# Mutating a minibinder against a Halobellus HPr protein

The binding site on this HPr family phosphocarrier protein from Halobellus mixes nonpolar side chains with serines, glycine-containing loops and charged groups. A binder has to cover the greasy parts without stranding polar atoms away from water. The starting point is a 67-residue minibinder that meets the site with two helices and their connecting loop. All structures here are predicted, and every verdict on binding is computed from them, not measured.

Target sequence: MQPEQVASLPSNGGTTDPGGRRFTIASAELASEMATAEGSVVVHHETGLHARPASKFVQTASQFESEIQIRKDGEEANAKSSIAVISLGVGPGEEIQITAEGDDSEAAIERLVELVESDFELDS

Starting binder: PPPLSEEEMEERRANIIFEAIRIGLYMAIENGEEVTREIIEKIVEKQKKRYPKEAYKADELRREFLQ

Backbone model:
Amino acid sequence: MQPEQVASLPSNGGTTDPGGRRFTIASAELASEMATAEGSVVVHHETGLHARPASKFVQTASQFESEIQIRKDGEEANAKSSIAVISLGVGPGEEIQITAEGDDSEAAIERLVELVESDFELDS
Amino acid sequence: PPPLSEEEMEERRANIIFEAIRIGLYMAIENGEEVTREIIEKIVEKQKKRYPKEAYKADELRREFLQ
């Protein structure tokens, strides 16, 4: 019961490296709780990501502890800010990228992608 | 008679989008968010590129939310 599997991997990337350029290394082999995740999805709703779709997106994103960004055409916005999301100008048929960083990042991405794919009709 | 032309469909999509943007901006203001000139100008610029034939609606949006 004893030995956590730890001492074997001191050179795992990113966890203790104060100056590393490793933001592309999202996970540690030690099942780190600090993870990143991302997903891409097309917004099909006739209002794009405005009005109620935007409100549902922001509200859902706000349920997660992760920092969450939404990106379109090289522009980023805080997914937890209604004004920032609206200013991104996501129209119908346009693809967005969602990135999350934090302990619940994978769940956040999964939930937000599902929300968008459901045309903003999911309850949970 | 034939269905709406692609141009007529684009006009309908533009009208829907501009109304949704207006609604969303008012909702954000009601929730205490600040609508800055930079945000409005960004929205206007994007929508004029996407719906050039409805550019006057973007100008109306600018006028409504800025002085």

Mutations always refer to the binder.

## Trial 1: E33->W

Binder E33, in the loop, lies against target S82 and I83 and hydrogen-bonds to the I83 backbone. The predicted affinity conferred by E33->W trails that of the starting design. Tryptophan contacts target S81 and I83 but loses the hydrogen bond, and binder A28 leaves I83. The ring may be too bulky here.

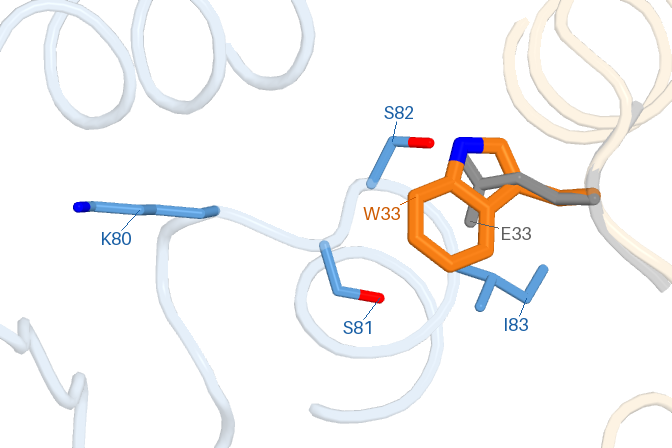
E33->W beside target K80, S81, S82 and I83, with the old side chain gray, the new one orange and target residues blue. Only one of the repeated predictions is pictured each time, with dashes for its possible hydrogen bonds; the description keeps to bonds found in a majority of the models.

## Trial 2: R50->K

Binder R50, on helix 2, forms a salt bridge with target E94. The R50->K variant's affinity is estimated to be higher than that of the starting design. Lysine keeps the bridge and adds a hydrogen bond to the target G89 backbone. Its compact amine probably suits both partners, despite the like charge of target K72 nearby. This becomes the best design so far.

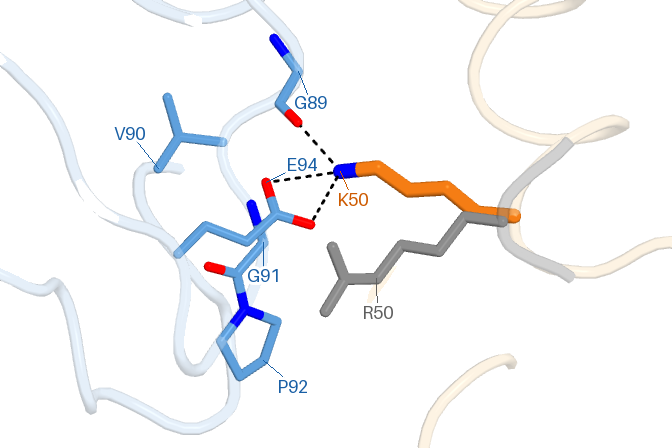
R50->K with target G89, V90, G91, P92 and E94.

## Trial 3: K50->H

Binder K50 now links target G89 and E94. With K50->H, predicted engagement with the target fades. Histidine only grazes E94 and makes neither link, probably because it is shorter and mostly uncharged. Lysine stays.

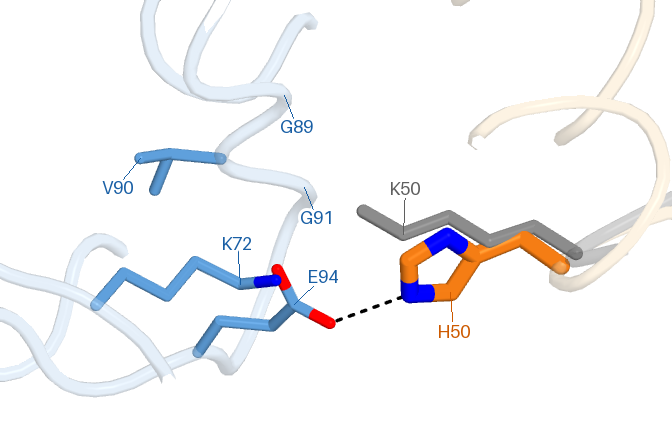
K50->H with target K72, G89, V90, G91 and E94.

## Trial 4: I23->F, E33->I, K42->R

Binder I23, on helix 1, touches target A51, and E33 hydrogen-bonds to target S82 and I83. Binder K42, on helix 2, pairs with target E75 and rests against S87. According to the prediction, this variant binds far worse than the best design so far.

F23 still meets A51 and R42 keeps the salt bridge, but the S87 contact, the hydrogen bonds from position 33 and binder A28's contact with I83 disappear. No single mutation can be blamed.

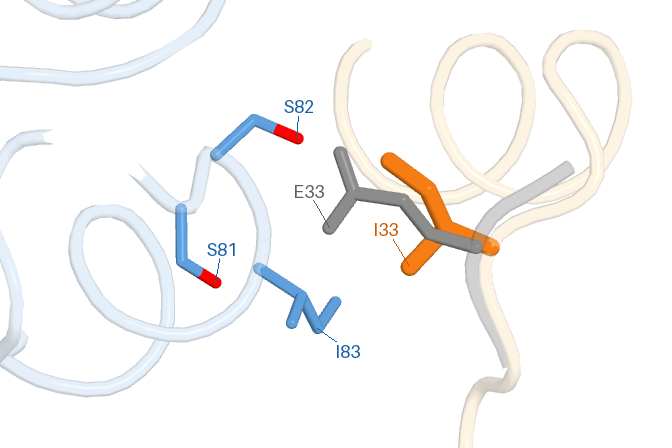
E33->I with target S81, S82 and I83.

## Trial 5: L25->K

Binder L25, on helix 1, brushes target I83 and I86. In the model, the L25->K variant seems to bind much less strongly than the best design so far. Lysine only skims I83, and binder E33 no longer nestles against that residue, although binder M27 gains contact with target A51. A charge is probably unwelcome beside these isoleucines, and it may also disturb the binder's own core.

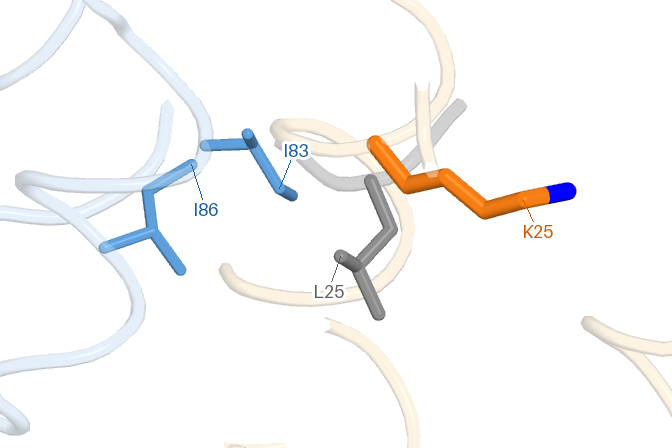
L25->K with target I83 and I86.

## Trial 6: M27->S, E33->H, I39->R

Binder M27, on helix 1, lightly touches target S55, while E33 and I39, on helix 2, both contact target I83. Together these mutations are predicted to strongly disfavor binding. The variant cannot be placed reliably on the target, so its contacts are unknown. Replacing a nonpolar neighbor of I83 with arginine is a plausible cause, but it is not tested alone.

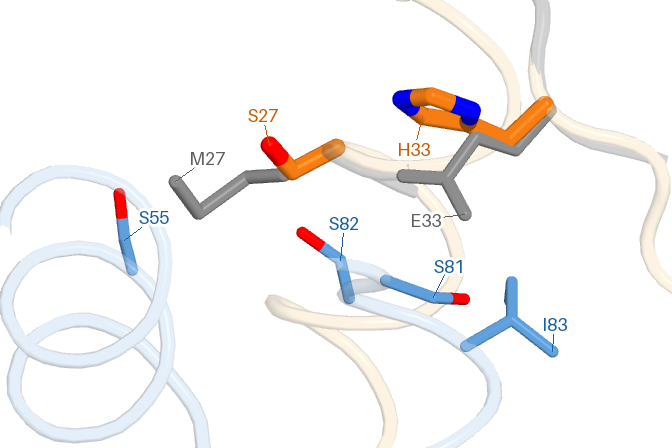
E33->H and M27->S, laid onto the earlier design's pose, with target S55, S81, S82 and I83.

## Trial 7: I43->S

Binder I43, on helix 2, sits against target S87. The computed affinity conferred by I43->S falls far below that of the best design so far. Serine makes only glancing contact with target I86, S87 and G89. Binder K46 also loses its hydrogen bond to the S87 backbone and its packing with target L88, and it nears the positive target K72. Isoleucine's nonpolar bulk probably seats this part of the helix.

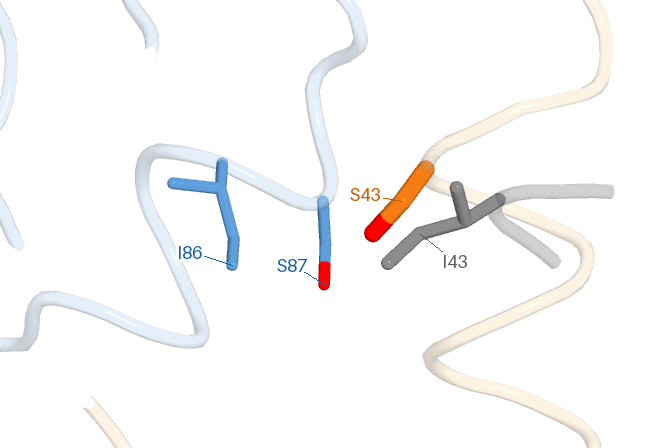
I43->S with target I86 and S87.

## Trial 8: I16->L, E33->R, K42->V

Binder I16, on helix 1, covers target E46 and T47. Binder E33 bonds to target S82 and I83, and K42 pairs with target E75. This variant's affinity is estimated to be far lower than that of the best design so far.

L16 retains only faint contacts, R33 touches I83 without hydrogen bonds, and V42 gives up the salt bridge. Binder V35 also leaves I83. Losses spread across the interface probably add up.

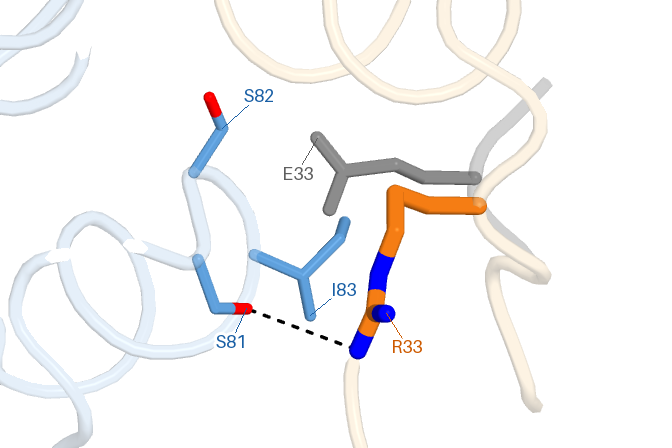
E33->R with target S81, S82 and I83.

## Trial 9: E33->D

Binder E33 hydrogen-bonds to target S82 and the I83 backbone. With E33->D, modelled engagement likely remains steady. The shorter acid keeps the backbone bond and the contact with I83 but lets go of S82, which suggests that the S82 bond adds little. The best design so far is unchanged.

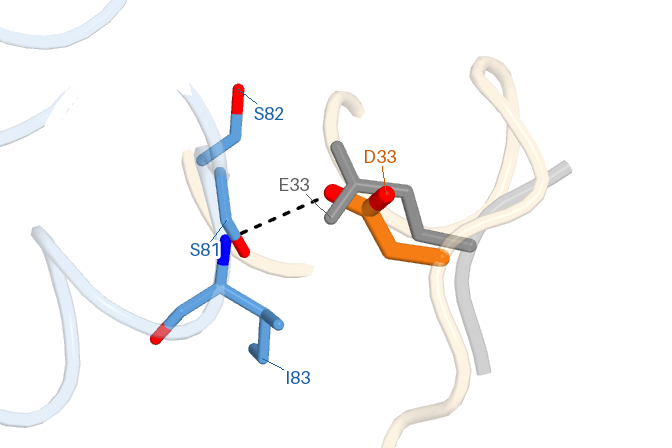
E33->D with target S81, S82 and I83.

## Trial 10: E33->A

E33->A removes the carboxylate that faces target S82 and I83. According to the prediction, this variant binds about as well as the best design so far. Alanine makes no hydrogen bonds and hardly reaches I83, and binder A28 and V35 lose contact with it too. The contacts do not explain this tolerance, though glutamate's bonds may only repay the cost of taking its charge out of water. E33 is retained.

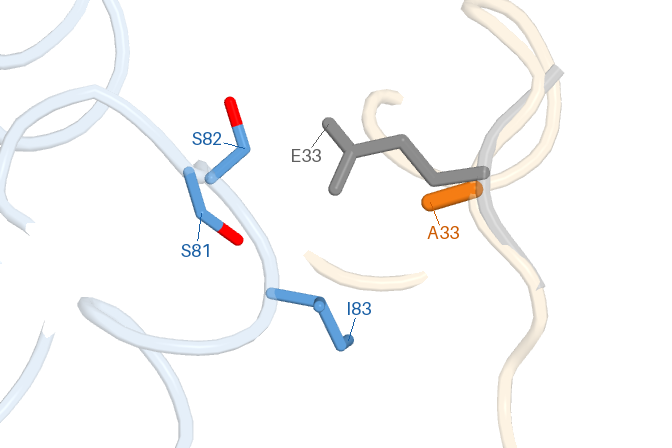
E33->A with target S81, S82 and I83.

## Trial 11: I21->A, K42->R, K46->R

Binder I21, on helix 1, leans on target H50. Binder K42 and K46 both pair with target E75, and K46 also bonds to the backbone of target S87 and L88. In the model, this variant seems to bind far less strongly than the best design so far. No dependable pose emerges. Both positive charges are conserved, so lost packing at H50, the shape of the arginines, or both may be responsible.

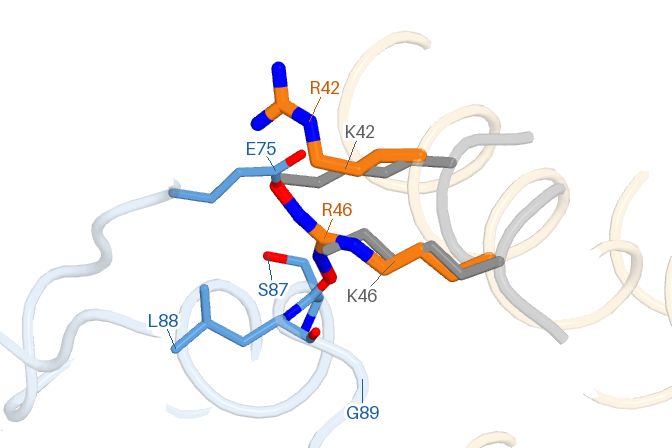
K46->R and K42->R with target E75, S87, L88 and G89.

## Trial 12: E34->V

Binder E34, in the loop, has only marginal contact with target I83. E34->V has a roughly neutral influence on predicted binding. Valine stays just as peripheral, which probably explains why removing the charge matters little. The mutation is not kept.

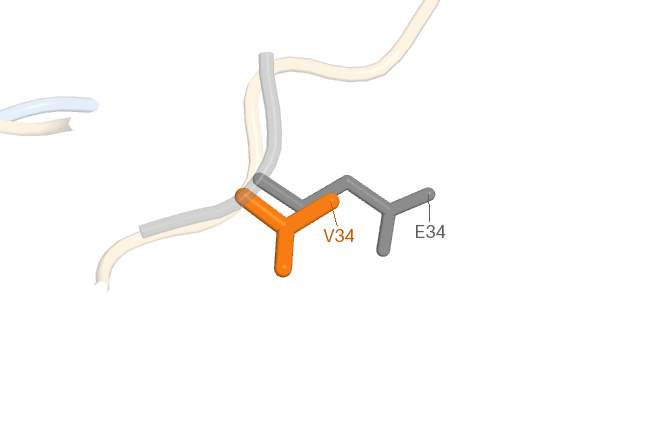
E34->V, with no target residue close enough to be drawn.

## Trial 13: E33->R

Binder E33, the partner of target S82 and I83, now becomes arginine with no other change. The predicted affinity conferred by E33->R trails that of the best design so far. Arginine touches I83 without hydrogen bonds, and binder V35 loses its contact there.

Alanine tolerates similar losses, so bulk, as with tryptophan, or positive charge is the likelier problem. The drop is milder than in trial 8, implying that the other mutations there add to the damage.

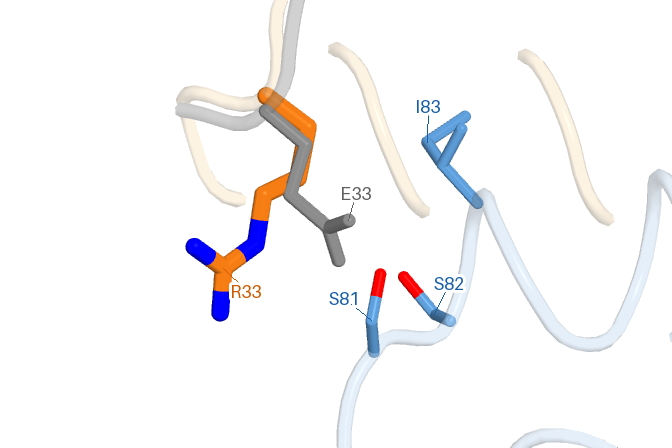
E33->R with target S81, S82 and I83.

## Trial 14: I23->M, L25->Y, K50->N

Binder I23 meets target A51, L25 brushes target I83 and I86, and K50 links target G89 and E94. With these mutations, predicted engagement fades sharply.

M23 and Y25 make no consistent target contact, and N50 merely grazes G89, without the salt bridge. Binder I17 gains contact with target H50, but binder E33 loses packing with I83 and K46 loses its bond to S87. The missing bridge echoes trial 3, though its share of the decline is unknown.

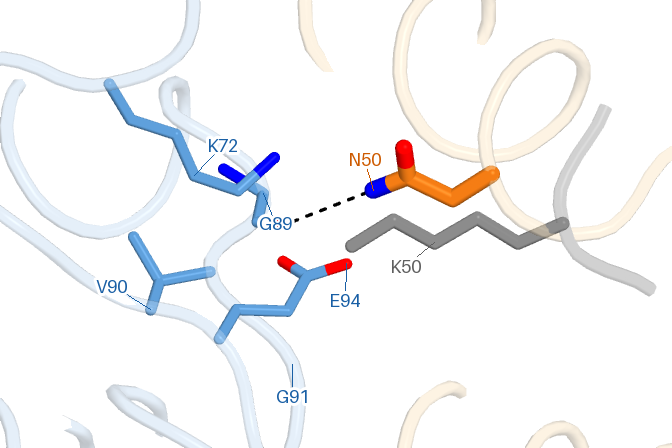
K50->N with target K72, G89, V90, G91 and E94.

## Trial 15: K46->R

Binder K46 pairs with target E75, bonds to the backbone of S87 and L88, and lies along L88. According to the prediction, the K46->R variant binds worse than the best design so far. Arginine preserves all these interactions, so the contacts offer no explanation. Its broader head may simply fit less well. Lysine stays.

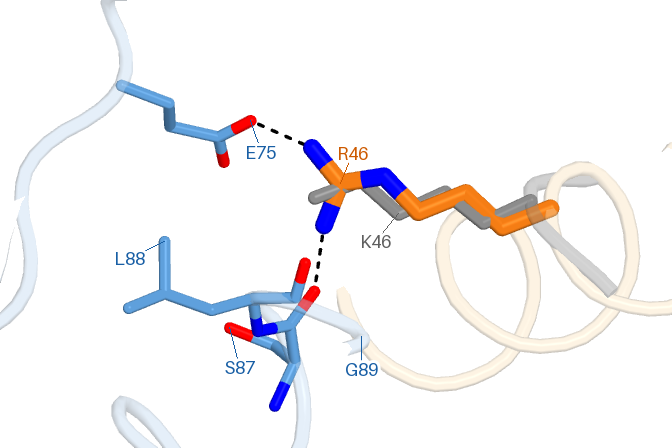
K46->R with target E75, S87, L88 and G89.

## Trial 16: L25->I, E34->W, V35->Y

Binder L25 lightly touches target I83 and I86. In the loop, E34 grazes I83 and V35 rests against it. In the model, this variant seems to bind more strongly than the best design so far.

I25 now fits snugly against I83, Y35 keeps its contact there, and W34 remains peripheral. Binder M27 reaches target A51, and K50 no longer sits close to target K72. Better nonpolar cover of I83 is a reasonable inference, but no mutation can take individual credit. All three are kept.

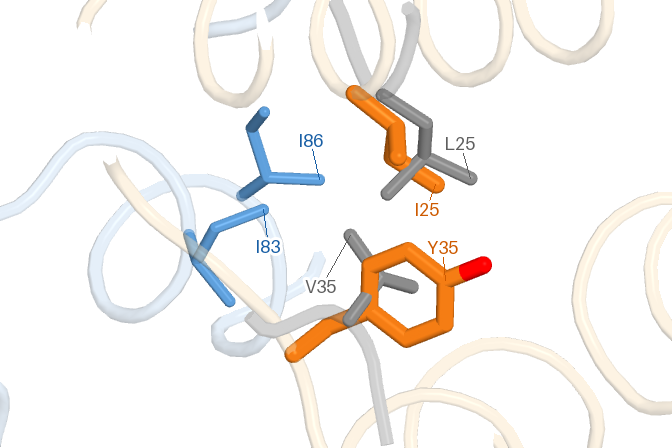
L25->I and V35->Y with target I83 and I86.

## The final design

The best design overall carries R50->K, L25->I, E34->W and V35->Y. It is predicted to bind far better than the starting design, with a confidently modelled interface.

Final binder: PPPLSEEEMEERRANIIFEAIRIGIYMAIENGEWYTREIIEKIVEKQKKKYPKEAYKADELRREFLQ

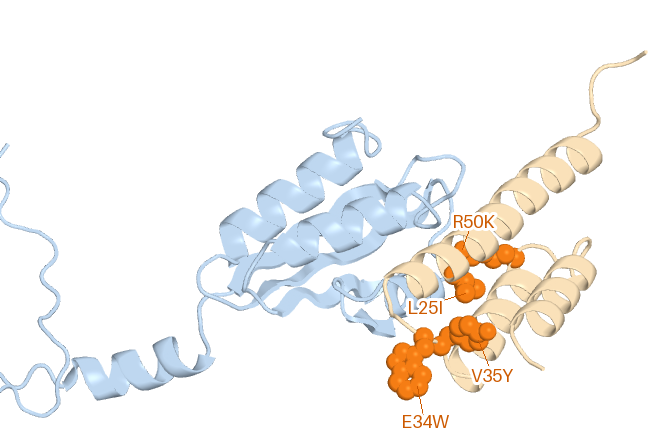
The whole final complex, with the target pale blue, the binder pale orange and side chains that differ from the start as orange spheres.

## What this target wants

The predictions favor nonpolar cover for target I83, supplied by binder I25, A28, Y35 and I39, and a substantial hydrophobic side chain such as I43 against target S87. Along helix 1, binder I16, I17, A20, I21, I23 and M27 cover target E46, T47, H50, A51 and P92, although none is tested alone.

On helix 2, the predictions favor lysines that combine a salt bridge with a backbone hydrogen bond: binder K46 with target E75 and L88, and binder K50 with target E94 and G89. Binder K42 also pairs with E75, but it is only changed alongside other residues. Binder position 33 accepts glutamate, aspartate or alanine, and position 34 appears permissive.

The substitutions to avoid in the binder, on these predictions, are lysine at 25, tryptophan or arginine at 33, serine at 43, arginine at 46, and histidine or arginine at 50.